Q: What is the target, and where does the binder sit?

A: It is AFLEI, an elastase inhibitor from Aspergillus flavus. An 85-residue minibinder is modelled against two of its helices and their adjoining loops. Nothing here has been assayed: the structures and all effects on binding are predictions.

Q: These are the sequences.

Target: DPATCEKEAQFVKQELIGQPYTDAVANALQSNPIRVLHPGDMITMEYIASRLNIQVNENNEIISAHCA

Starting binder: MEEQVLREFEEEIEKLSPKIQRIVREAIREIARMAGNPKVSNEEVLLAALEYVNEIKEAAPDNIDESVEAYKIVMRAYKRALALQ

Predicted starting complex, target first:
Amino acid sequence: DPATCEKEAQFVKQELIGQPYTDAVANALQSNPIRVLHPGDMITMEYIASRLNIQVNENNEIISAHCA
Amino acid sequence: MEEQVLREFEEEIEKLSPKIQRIVREAIREIARMAGNPKVSNEEVLLAALEYVNEIKEAAPDNIDESVEAYKIVMRAYKRALALQ
Repeated sequence: DPATCEKEAQFVKQELIGQPYTDAVANALQSNPIRVLHPGDMITMEYIASRLNIQVNENNEIISAHCA
Repeated sequence: MEEQVLREFEEEIEKLSPKIQRIVREAIREIARMAGNPKVSNEEVLLAALEYVNEIKEAAPDNIDESVEAYKIVMRAYKRALALQ
């Protein structure tokens, strides 16, 4: 559901930046699917409005989120 | 610490439905209690906060707006409790 994704992307950006991405984070969110983006990952050009992308740094800490 | 953190969020909590209010108040009290215990790691406090976020998700699956507002309160309380350690 795209609306769920947008609201949860905002929640992640507002409250979870700097936290490690763990199974507990994934389980707390309603969005499906969730895609984790690591440094250097190739990003597909496919757009999926309901897919929550969570960007992490080299230390597995959350740095951003968006729907695509 | 428990009552201090709870009071800081009272106005925001009062805007939630009664069922969600109960979960959020319990979450804040438990998070603050854990953060005040030196035998509990900050990672354990974060895990507990996220378990409460999941409980809110389960309690109000069809009201994403209320759920997200409640999630924000829980996570802000978590950060406040760590700041008070």

How do they meet?

A: Binder helix 3 lies along target Gln19, Pro20, Ala24, Val25 and Ala28, while helix 4 runs past target Lys7, Glu8, Phe11 and Glu15. Each design is made from the best one so far, called the parent, and compared with it.

Q: What happens with the binder replacements M75Y and R76W?

A: The design comes out far behind in the prediction. In helix 4, Met75 rests against target Phe11, Glu15 and Leu16, and Arg76 forms a salt bridge with that glutamate. The new rings add bulk and remove a positive charge, but the design has no reliable placement to show which matters.

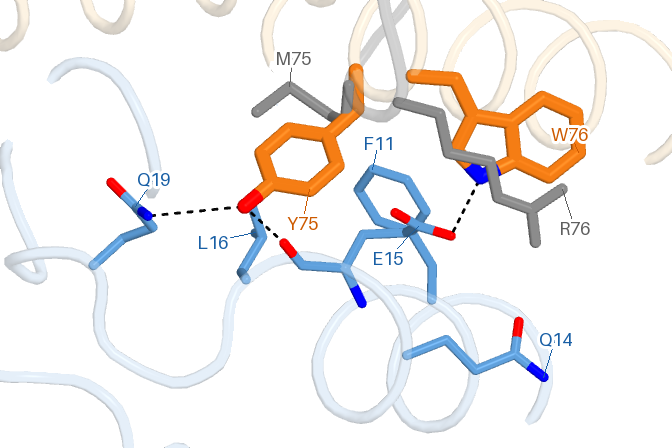
M75Y and R76W, with old side chains gray, new ones orange, and target residues, including Phe11, Glu15 and Leu16, blue. In every panel, a dashed line is a polar contact in that particular model; the discussion ignores those that don't recur across predictions.

Q: What about P61I, in the loop before helix 4?

A: It is computed to be neutral, so the parent stays. Proline and isoleucine both just graze target Gln30. Binder Val68 and Lys79 lose their packing against target Lys7 and Glu15, respectively, at no evident cost.

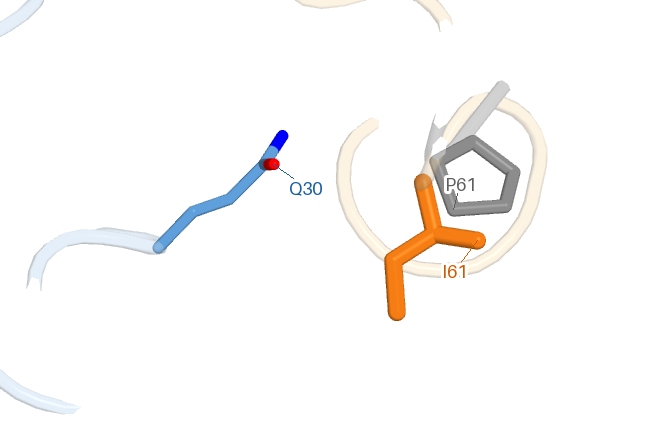
P61I beside target Gln30.

Q: And I64R, K72Y and Y78N together?

A: They are computed to be strongly unfavorable. In the parent's helix 4, Ile64 sits against target Thr4, Lys7 and Glu8, Lys72 hydrogen-bonds to target Gln14, and Tyr78 hardly reaches target Gln19. The new arrangement is uncertain, and no single replacement can be blamed.

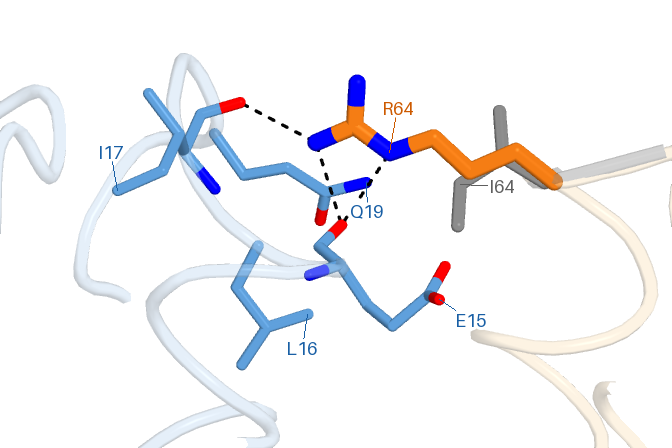
I64R, with the old binder overlaid on the new pose, near target Glu15, Leu16, Ile17 and Gln19.

Q: What does R76N do alone?

A: It comes out behind in the prediction. Asparagine is shorter than arginine and uncharged, so it cannot keep the salt bridge to target Glu15. That is the likely cost, although the new contacts cannot be established.

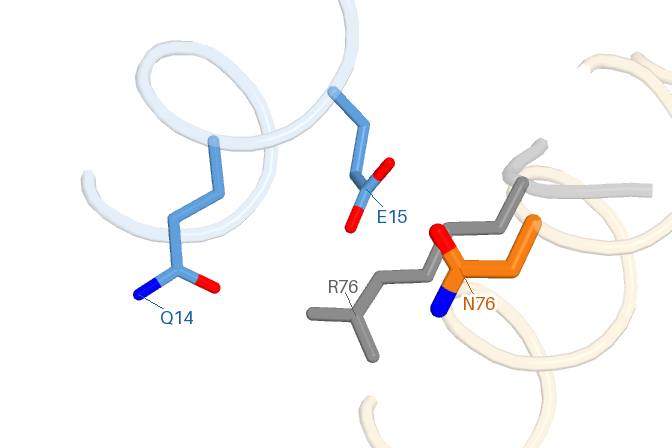
R76N beside target Gln14 and Glu15.

Q: How do K72Y and K79H fare?

A: The pair is computed to be strongly unfavorable. The parent's Lys72 bonds to target Gln14, while its Lys79 engages both the charge and the backbone of target Glu15. A mostly neutral histidine may substitute poorly, or tyrosine may crowd the interface; the placement is too doubtful to tell.

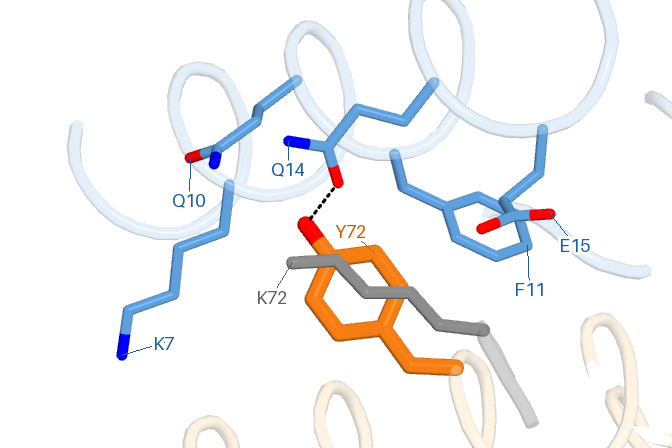
K72Y near target Phe11, Gln14 and Glu15.

Q: What about L50I with V68W?

A: This design comes out far behind in the prediction. Leu50, in binder helix 3, covers target Ala24 and Val25, and Val68, in helix 4, meets target Lys7. Either isoleucine's different branching or tryptophan's size could spoil the fit, and no dependable complex emerges.

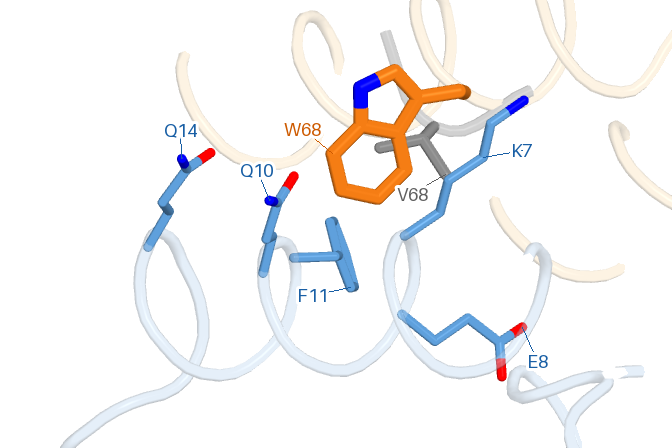
V68W near target Lys7, Glu8 and Phe11.

Q: And P61L, M75A and R76Y?

A: Together they are computed to be strongly unfavorable. The binder's Pro61 offers little contact to lose, but alanine removes most of the side chain lying against target Phe11 and Leu16, and tyrosine cannot form a salt bridge with target Glu15. Both are plausible causes, though where this binder sits is unclear.

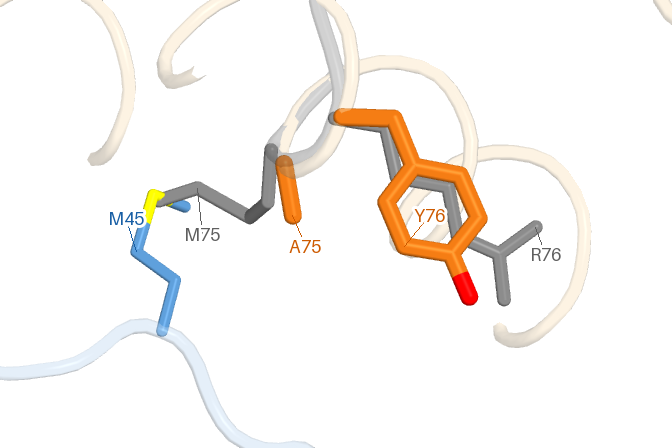
M75A and R76Y, with the old binder overlaid on the new pose, near target Met45.

Q: What does K72A do?

A: It comes out ahead in the prediction and becomes the parent. Lysine's hydrogen bond to target Gln14 gives way to alanine resting against target Glu15. Pinning down a long, flexible side chain has a cost, so a small residue that favors helices may suit this spot better.

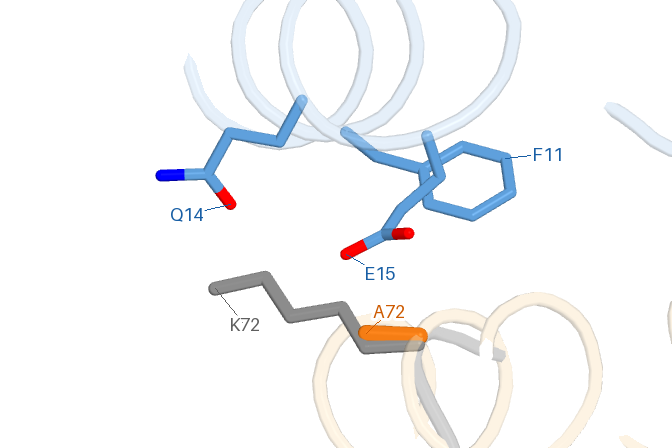
K72A beside target Phe11, Gln14 and Glu15.

Q: How about K57I with M75D?

A: The design comes out far behind in the prediction. Lys57, in binder helix 3, bonds to the backbone of target Asn27 and lies along Ala28, Leu29 and Gln30. Isoleucine cannot donate that bond, and aspartate at binder position 75 would bring a negative charge near target Glu15. Either could hurt, but no trustworthy geometry confirms it.

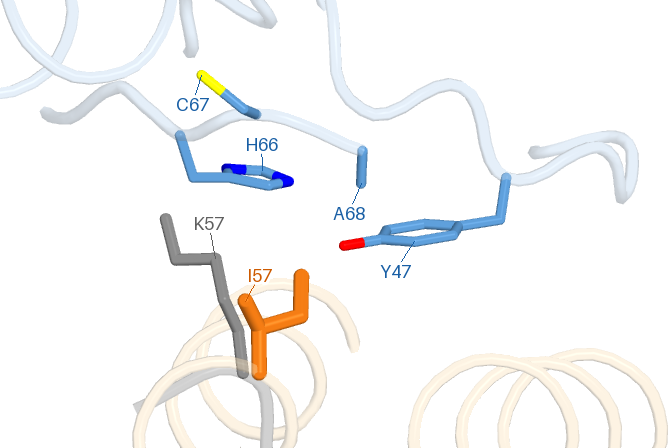
K57I, with the old binder overlaid on the new pose, near target Tyr47, His66 and Cys67.

Q: What happens with K19E, Y71R and A72S?

A: The set is computed to be favorable, and all three carry forward. In helix 4, Arg71 keeps tyrosine's contact with target Phe11 and hydrogen bond to Gln30, adding a salt bridge to target Glu8 and a bond to the Ala28 backbone. Binder Ser72 adds a hydrogen bond to target Glu15 and touches Phe11. Position 19, in binder helix 2, has no lasting contact before or after. The new polar bonds probably help, but the credit cannot be divided.

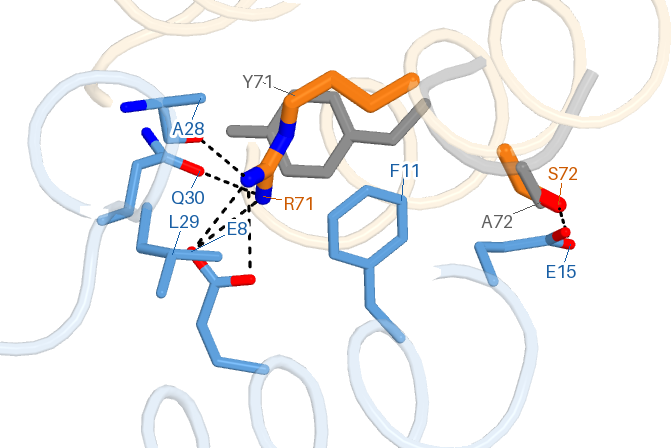
Y71R and A72S among target Glu8, Phe11, Glu15, Ala28 and Gln30.

Q: And I64Q, R71W and R76Y?

A: They come out far behind in the prediction. The binder gives up the arginines that pair with target Glu8 and Glu15, and its nonpolar contact near target Thr4 and Lys7 turns polar. Lost charge pairing is a reasonable suspect, though the resulting interface is unresolved.

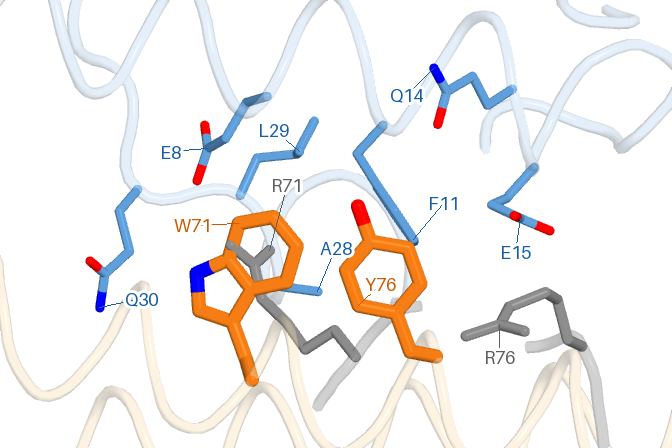
R71W and R76Y near target Glu8, Phe11 and Glu15.

Q: What about R71K alone?

A: It is computed to be favorable and gives the new parent. Lysine keeps the salt bridge to target Glu8, the contact with Phe11 and the bond to the Ala28 backbone, but drops the bond to Gln30. That target glutamine also switches backbone partners, from binder Ala60 to Pro61. The slimmer side chain may fit more easily; the contacts alone don't explain the gain.

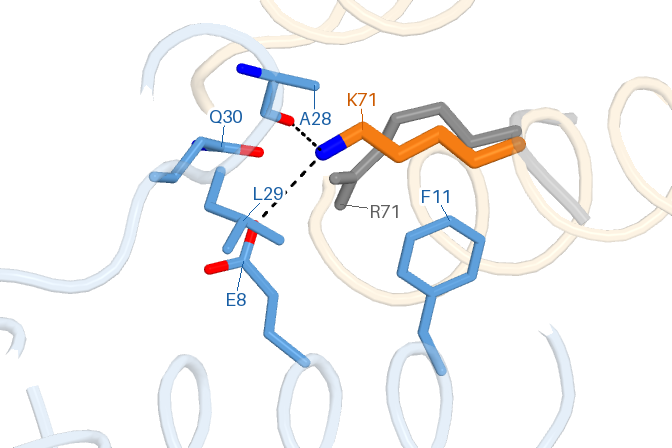
R71K among target Glu8, Phe11, Ala28 and Gln30.

Q: How does N54A, in helix 3, fare?

A: It comes out level in the prediction and is not kept. Asparagine leans on target Ala28, whereas alanine only brushes Asn27 and Ala28. A few other contacts shift, but this side chain seems to contribute little.

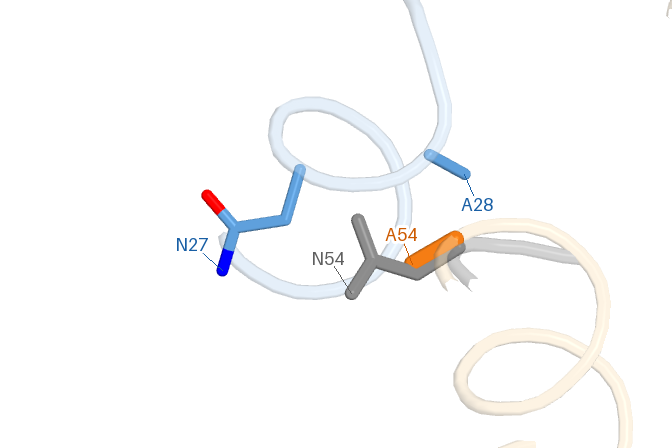
N54A beside target Asn27 and Ala28.

Q: What about P61L with M75W?

A: The pair is computed to be neutral, leaving the parent in place. Binder Leu61 touches target Gln30 without proline's backbone hydrogen bond. Binder Trp75 loses methionine's contact with target Phe11 but keeps Glu15 and Leu16, reaches Gln19 and bonds to the Glu15 backbone, which binder Lys79 releases. A large ring therefore seems tolerable, at least in this combination.

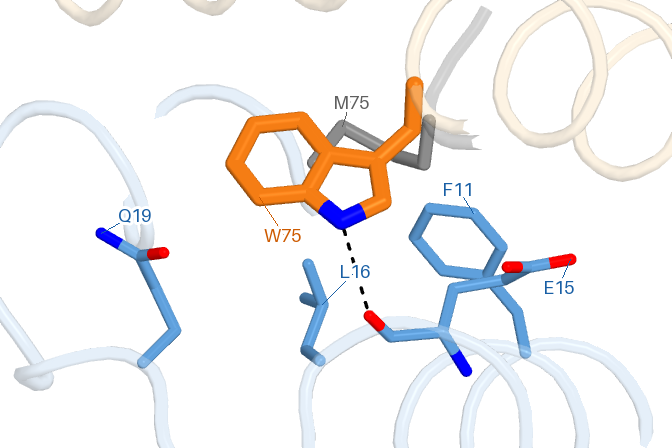
M75W among target Phe11, Glu15, Leu16 and Gln19.

Q: And K71F?

A: It is computed to be strongly unfavorable. Phenylalanine still meets target Phe11, but loses both the salt bridge to Glu8 and the bond to the Ala28 backbone. As a lone replacement, it suggests that binder position 71 needs a charged, hydrogen-bonding tip, and that nonpolar contact is not enough.

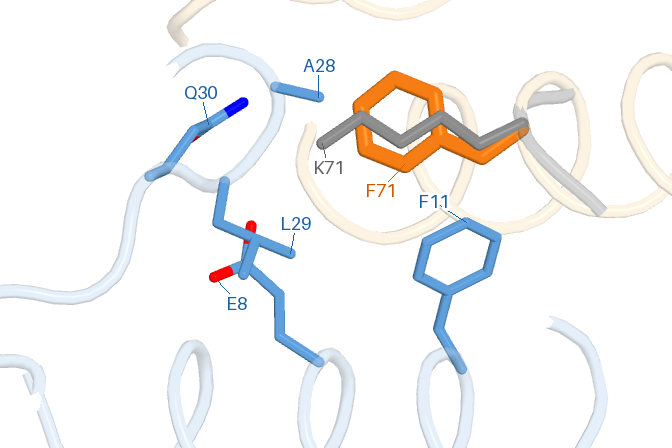
K71F among target Glu8, Phe11 and Ala28.

Q: What does S72K do?

A: It comes out behind in the prediction. Restoring lysine trades serine's hydrogen bond to target Glu15 for one to Gln14, and binder helix 3 loses some contact with target Val25, Ala28 and Leu29. Like K72A, this points to a preference for a small side chain here.

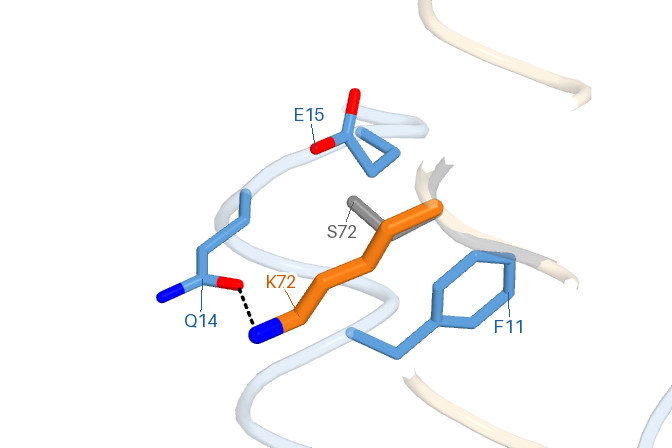
S72K beside target Phe11, Gln14 and Glu15.

Q: How about N37D and P61K, both in loops?

A: The design comes out ahead in the prediction and becomes the parent. Binder position 37 makes no persistent contact either way, and Lys61 keeps proline's backbone bond to target Gln30. Elsewhere, binder Asn54, Ile64 and Val68 gain contact with target Asn27, Gln30 and Glu8, respectively. The binder may settle more closely, but neither replacement clearly accounts for it.

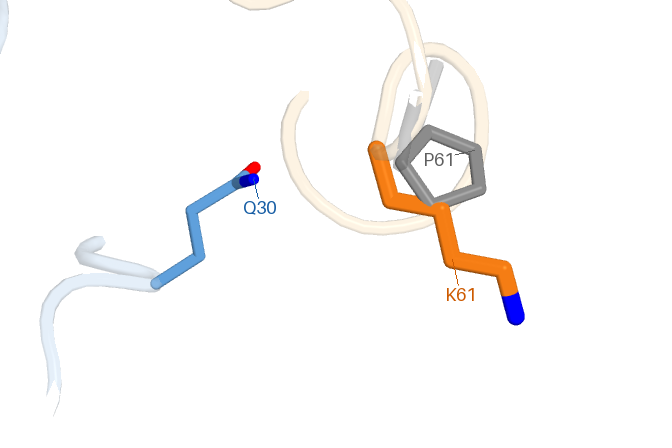
P61K beside target Gln30.

Q: What happens with L50D, N54T and R76H?

A: They are computed to be strongly unfavorable. Binder Asp50 still meets target Ala24, but places a charge where leucine offered a nonpolar surface. Binder Thr54 largely withdraws from target Asn27, and His76 loses arginine's salt bridge to target Glu15. That loss echoes R76N, although the other replacements may share the blame.

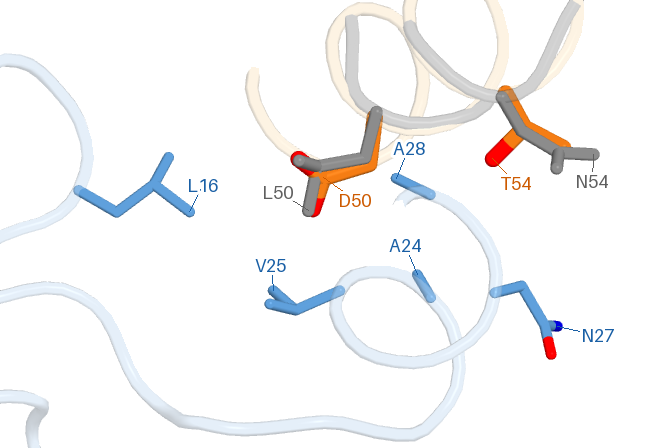
L50D and N54T near target Ala24, Val25, Asn27 and Ala28.

Q: Which design is best overall?

A: The one carrying K19E, N37D, P61K, Y71K and K72S relative to the start. It comes out far ahead of the starting binder in the prediction, with a confidently modelled interface.

Its sequence: MEEQVLREFEEEIEKLSPEIQRIVREAIREIARMAGDPKVSNEEVLLAALEYVNEIKEAAKDNIDESVEAKSIVMRAYKRALALQ

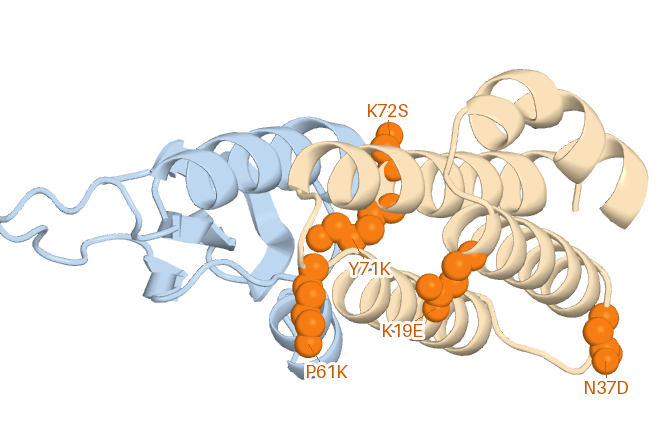
The final complex, with the target pale blue, the binder pale orange, and side chains that differ from the start as orange spheres.

Q: What does this target want from a binder?

A: The predictions favor positive side chains on helix 4 facing the target's glutamates. At binder position 71, lysine does best of those tried, pairing with target Glu8 while reaching Phe11 and the Ala28 backbone. Binder Arg76 and Lys79 pair with target Glu15, and position 72 does well with a small alanine or serine.

Around these, binder Leu46, Leu50, Val53, Ile64, Val68 and Met75 supply nonpolar contact. Binder Asp65 pairs with target Lys7, Lys57 bonds to the target's Asn27 backbone, and the binder backbone at 61 bonds to target Gln30. These roles rest mainly on the modelled structure, since most of these positions are never changed alone.

The predictions argue against phenylalanine at binder position 71, lysine at 72 and losing the positive charge at 76. More tentatively, because the evidence comes from combined replacements, they disfavor aspartate at 50 or 75 and bulky rings at 68 or 72.